# Tuning a minibinder against antibiotic biosynthesis monooxygenase

The target is an antibiotic biosynthesis monooxygenase: MTSTEGTEGTEGTERTERTEGTERIRVVVYLRAPEDGTEPLERAYREISWVRPDTVPGLLRSELLRDVDRPDEFVLHGEWESLEAYRTWQFGPDHKDNPSALRSFQDRSRGRHYAVYGIASEEV

The starting minibinder has 64 residues: QPVNPDEPISSKDALAVLARQEKAGLITFHDYMDIEDAHYQDPSMTWGRFLELLEAAIRRKAAQ

Here is the predicted structure of the unmutated complex.
Amino acid sequence: MTSTEGTEGTEGTERTERTEGTERIRVVVYLRAPEDGTEPLERAYREISWVRPDTVPGLLRSELLRDVDRPDEFVLHGEWESLEAYRTWQFGPDHKDNPSALRSFQDRSRGRHYAVYGIASEEV
Amino acid sequence: QPVNPDEPISSKDALAVLARQEKAGLITFHDYMDIEDAHYQDPSMTWGRFLELLEAAIRRKAAQ
């Protein structure tokens, strides 16, 4: 067996780039329904085009979650294929030019109205 | 061109500056989102105030 000759080291301009879309993320937005009922919030969610995976590149799933004990507390949960996909939406015209009806329901009572997570571990 | 610190910053300018700083690693993603939301809540925010928030975020990240 001939020895394997290594390629001579090159101190050149070699760049190492991460492959886009390799890590899925979860985006959570905390919401609270008004005193007179939950329907305005639920309707706003159903009518917003940018929460639909078929219209938003990189959005894999969207859910409106209701707290099991607190019927006026909701969470908008989004699964995105990558943080870069979410950034693209955040910087894009659909977000900056079209304030959503859901922004008026954002719950800041715990500080931030949102959280963004990468997946640290999963069982499949 | 230098910005007038007393002029309101537009949403377009705020997002562009914030995106550049976050992409360059100078602020965290959370600070980017927090400052964007602060501007949304206060559309009359001036360049001066925006830059104060941005500078504080840069200092927070640099201290980590």

The site on the target combines helices (including R87, Q90, F91, H95, K96 and R103), loops (including P99, R108, R112 and H113) and a strand running from Y114 to V116.

Each candidate is made from the best design so far, called the working design, and compared with it. All structures and outcomes here come from computation, and none has been measured.

## E36->T

After E36->T, the binder is predicted to hold the target about as tightly as the starting design does. The change replaces a negative side chain on the binder's second helix with a shorter, neutral one. Neither version settles into a reliable modelled position on the target, so there are no contacts to compare. The starting design stays.

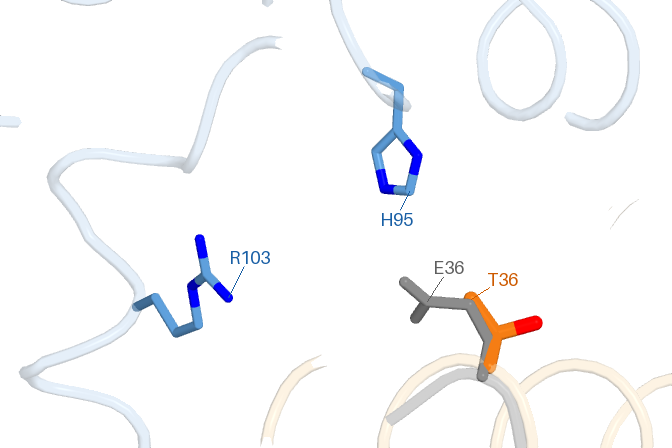
E36->T with target H95 and R103, showing the old side chain in gray, the new one in orange and target residues in blue. Throughout, dashed lines are the polar contacts of just the one model drawn; the text follows the consensus of the predictions, so the two can differ.

## E22->L and F29->Q

In the variant with E22->L and F29->Q, the predicted interaction is strengthened, and a well-defined complex appears. L22, on the binder's first helix, rests against target R87 and F91. Q29, on the second, hydrogen-bonds to target R87 and Q90 and touches V116.

Leucine plausibly suits the aromatic ring and the arginine's hydrocarbon stem, while glutamine offers hydrogen bonds that phenylalanine's side chain cannot. This candidate alone cannot divide the credit. Both changes enter the working design.

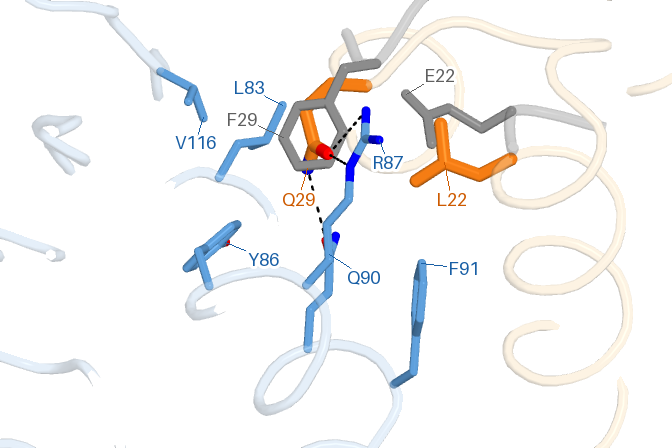
E22->L and F29->Q with target R87, Q90, F91 and V116.

## L22->E and H30->N

Relative to the working design, L22->E with H30->N is predicted to disfavor complex formation. The binder no longer has a clear placement. Glutamate puts a charge back where leucine met target F91, and asparagine removes a second-helix ring that lay against target R112, Y114 and V116. H30 also hydrogen-bonded to the backbone of V116. Either change could be responsible, and neither is kept.

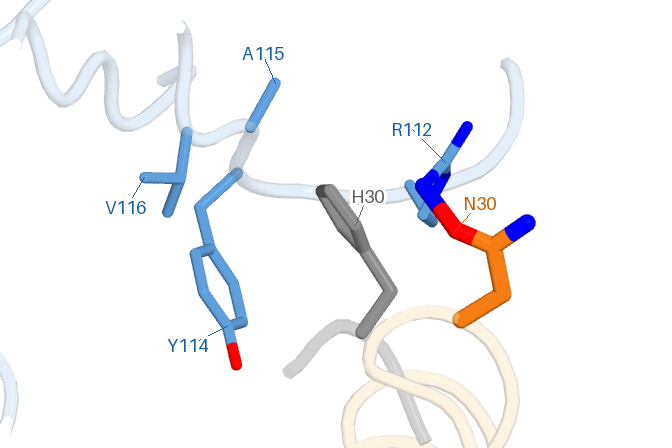
H30->N with target R112, Y114, A115 and V116.

## H30->N and M33->F

After H30->N and M33->F, the binder is expected to grip the target more loosely than the working design does. Binder M33 lies against target Y114 and V116, with a backbone hydrogen bond to Y114. A rigid ring may fit there less easily than flexible methionine, but the variant yields no dependable structure, and losing H30 could matter too. Both changes are dropped.

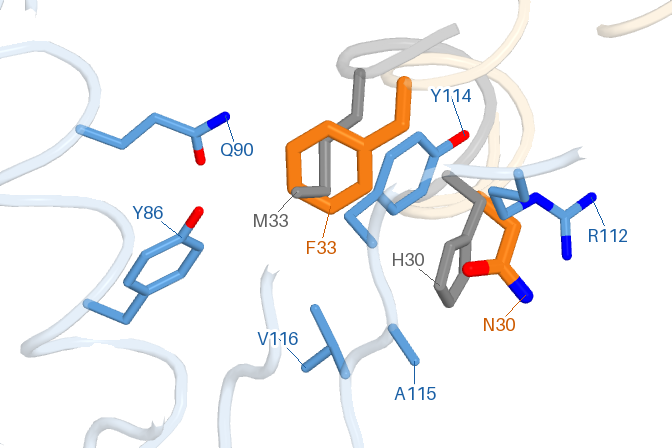
H30->N and M33->F with target Y86, Q90, R112, Y114 and V116.

## L22->Y

In the L22->Y variant, the computed interaction is weakened, and the binder's position becomes uncertain. Tyrosine might look like a natural partner for target R87 and F91, since aromatic rings can stack with both. It is also longer and more polar than leucine, which may spoil the fit. L22 stays.

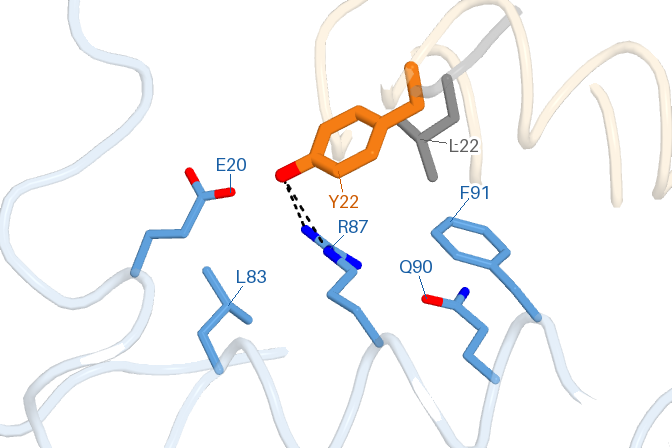
L22->Y with target L83, R87, Q90 and F91.

## D37->P

Compared with the working design, D37->P seems to strongly disfavor the modelled complex. Binder D37 forms a salt bridge with target R108 and touches H113, whereas the variant has no convincing bound arrangement. Proline removes the charge and lacks the backbone hydrogen that a helix uses for bonding, so it may also distort the second helix. The change is discarded.

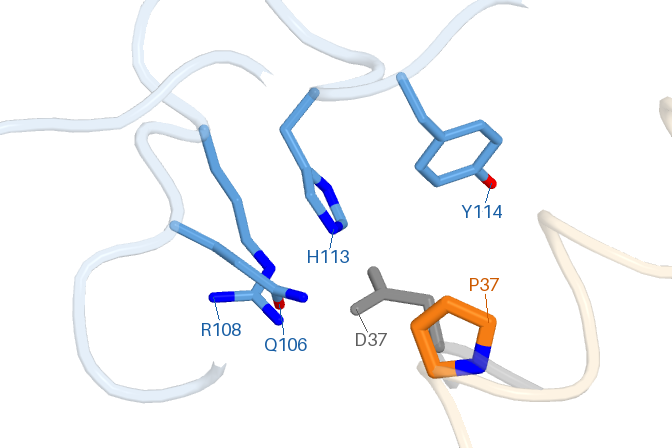
D37->P, laid onto the earlier design's pose, with target Q106, R108, H113 and Y114.

## Q29->F

After Q29->F, the binder's predicted hold is looser than the working design's. This reversal leaves E22->L as the only difference from the start, and the defined complex disappears. Leucine alone is therefore not enough. Glutamine contributes in its own right, probably through its hydrogen bonds to target R87 and Q90, and it stays.

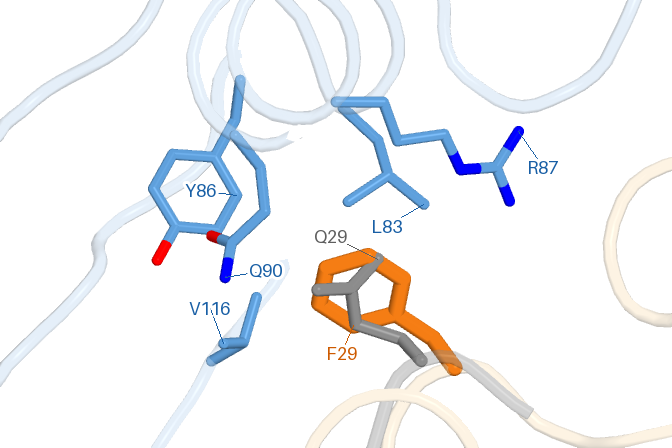
Q29->F with target L83, Y86, R87, Q90 and V116.

## Y40->T

In the Y40->T variant, the predicted interaction is preserved. Threonine touches target R103 from the second helix, as tyrosine did. Nearby, binder D37 trades contact with target H113 for Y114, binder H30 loses contact with Y114, and binder E36 loses its salt bridge to R103. The large ring seems dispensable, but with no clear gain the working design keeps Y40.

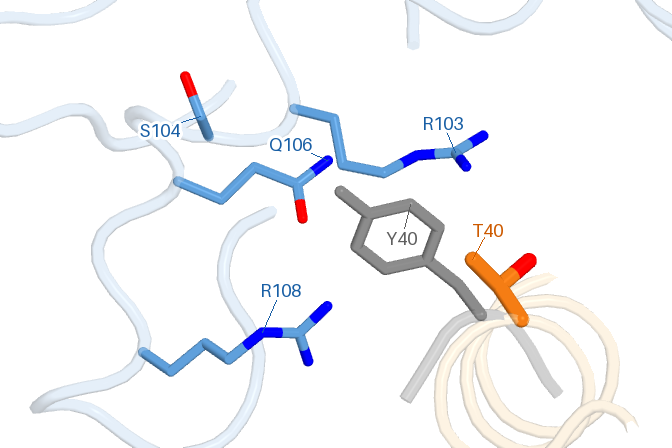
Y40->T with target R103, S104, Q106 and R108.

## S11->R

Relative to the working design, S11->R is predicted to favor complex formation. Serine, on the binder's first helix, has no consistent contact with the target. Arginine reaches across and hydrogen-bonds to the backbone of target H95 and K96, and binder D37 gains a salt bridge to target R103.

The new positive charge sits close to that same R103, but the added bonds apparently outweigh any repulsion. R11 joins the working design.

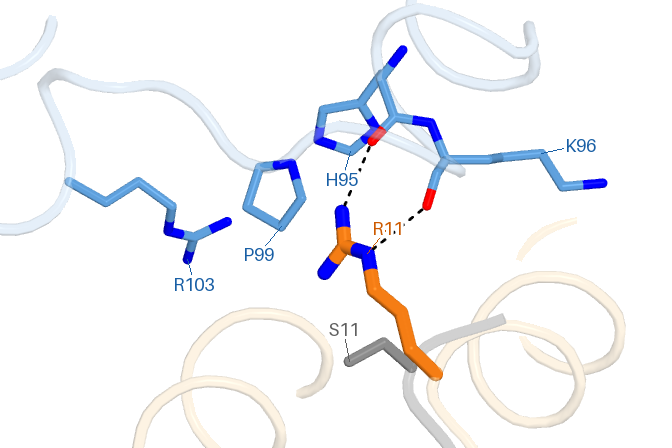
S11->R with target H95, K96, P99 and R103.

## K23->Y

After K23->Y, the binder is modelled as holding on more loosely than the working design. Binder K23 leans on target F91 from the first helix, while tyrosine finds no lasting contact. Binder D37 also loses touch with target H113. Lysine's flexible chain may settle against F91 in a way that a stiff ring cannot, and it is retained.

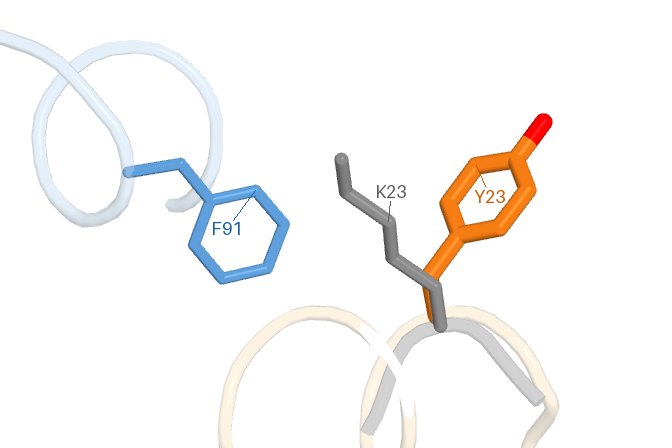
K23->Y with target F91.

## D34->P

In the D34->P variant, the computed interaction is greatly weakened. Binder D34 makes a salt bridge with target R112 and hydrogen-bonds to Y114, including through the backbone. With proline, no reliable complex emerges. As at position 37, lost charge and a disturbed helix are both plausible causes. D34 stays.

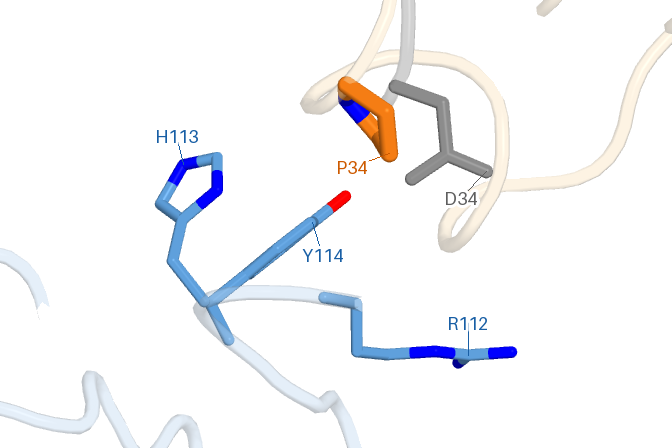
D34->P with target R112, H113 and Y114.

## A16->D

Against the working design, A16->D is predicted to strongly favor complex formation. Alanine makes no steady contact from the first helix, but aspartate forms a salt bridge with target K96. Binder E36 also gains a hydrogen bond to target H95 and packing against R103.

Binder H30 lets go of target V116, and binder D37 of target H113. The new charge pair likely helps to outweigh those losses. D16 is carried forward.

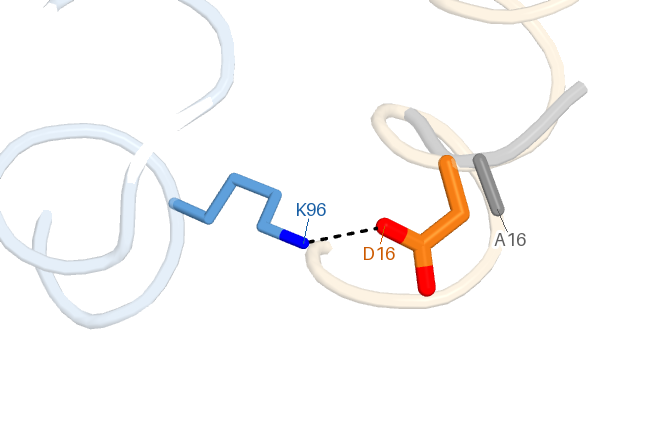
A16->D with target K96.

## L22->W

After L22->W, the binder is expected to hold the target far more loosely than the working design does, and its placement is unresolved. Tryptophan is hydrophobic, but its double ring may be too large for leucine's spot against target R87 and F91. Together with the tyrosine result, this suggests that size and shape matter here. L22 remains.

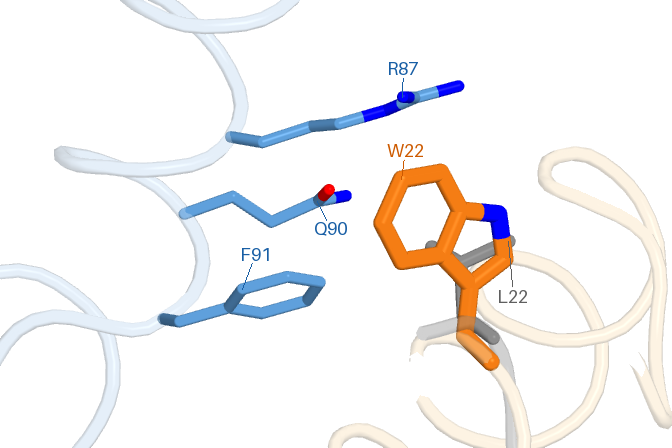
L22->W with target R87, Q90 and F91.

## L15->V and M33->V

With L15->V and M33->V together, the modelled interaction is much weaker. Binder L15 normally rests on target K96, and binder M33 on target Y114 and V116. Valine is shorter than either and, being branched close to the backbone, less comfortable in a helix. With no trustworthy structure and both helices changed, the loss cannot be assigned to one position. Neither change is kept.

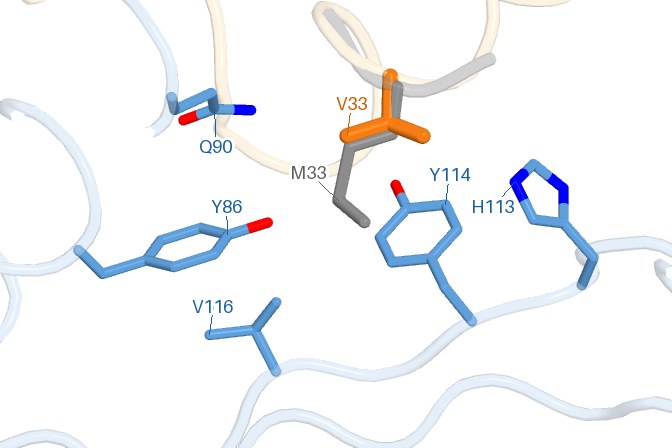
M33->V with target Y86, Q90, H113, Y114 and V116.

## H30->N and M33->D

Relative to the working design, H30->N with M33->D seems to sharply disfavor the predicted complex, leaving no clear binding position. By now, binder H30 hydrogen-bonds to target R112 and lies against R112 and A115. Asparagine may not reproduce that, and aspartate would put a charge where methionine meets the largely nonpolar target Y114 and V116. Their effects cannot be separated, and both changes are dropped.

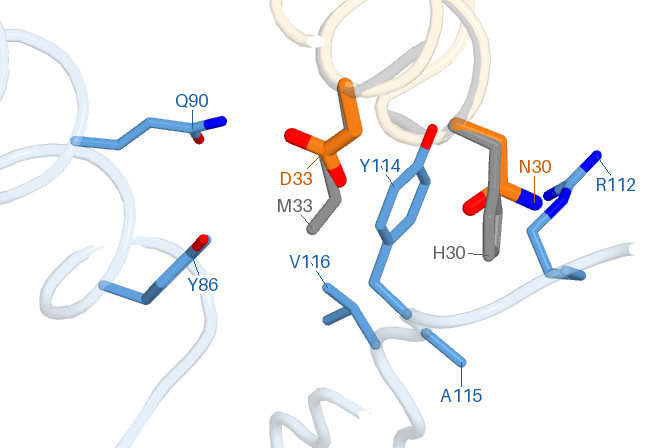
H30->N and M33->D, laid onto the earlier design's pose, with target R112, Y114, A115 and V116.

## D37->S

After D37->S, the binder's computed grip is far looser than the working design's. Serine still engages the target, hydrogen-bonding to R108 and H113 and touching H113, but aspartate's salt bridges to target R103 and R108 are gone. Neutral hydrogen bonds appear to be a poor substitute. This points to the charge more directly than the proline did, and D37 stays.

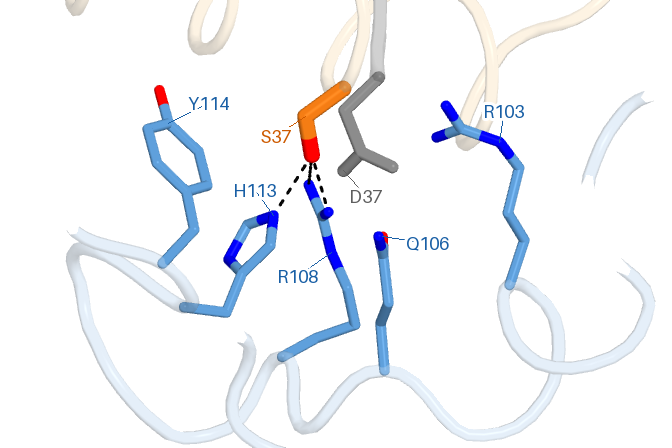
D37->S with target R103, Q106, R108, H113 and Y114.

## The final design

The best design overall carries S11->R, A16->D, E22->L and F29->Q: QPVNPDEPISRKDALDVLARQLKAGLITQHDYMDIEDAHYQDPSMTWGRFLELLEAAIRRKAAQ

It is predicted to bind far better than the start, with a confidently modelled interface.

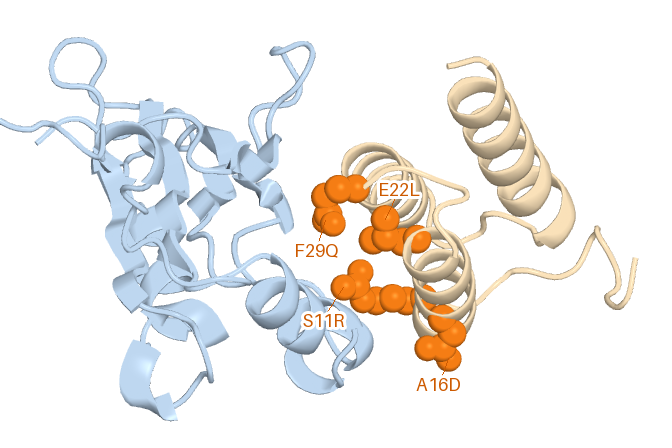
The final complex, with the target in pale blue, the binder in pale orange and the side chains that differ from the start as orange spheres.

## What this target wants

The predictions favor acidic side chains facing the target's positive charges. Binder D16 pairs with target K96, D34 with R112, E36 with R103, and D37 with R103 and R108. The evidence is clearest at positions 16 and 37. They also favor hydrogen-bonding side chains with enough reach: glutamine at 29 for target R87 and Q90, and arginine at 11 for the backbone of target H95 and K96.

Around target F91, the modelled packing comes from binder A19, L22, K23 and Y32, with leucine preferred at 22 and lysine at 23 among the residues tried. Binder L15 against target K96, and binder H30 and M33 along the target's strand, look worth keeping, although none was changed alone. Position 40 accepts either tyrosine or threonine.

The predictions argue against bulky aromatics at binder positions 22, 23 and 29, proline at 34 or 37 in the second helix, and giving up the negative charge at 37.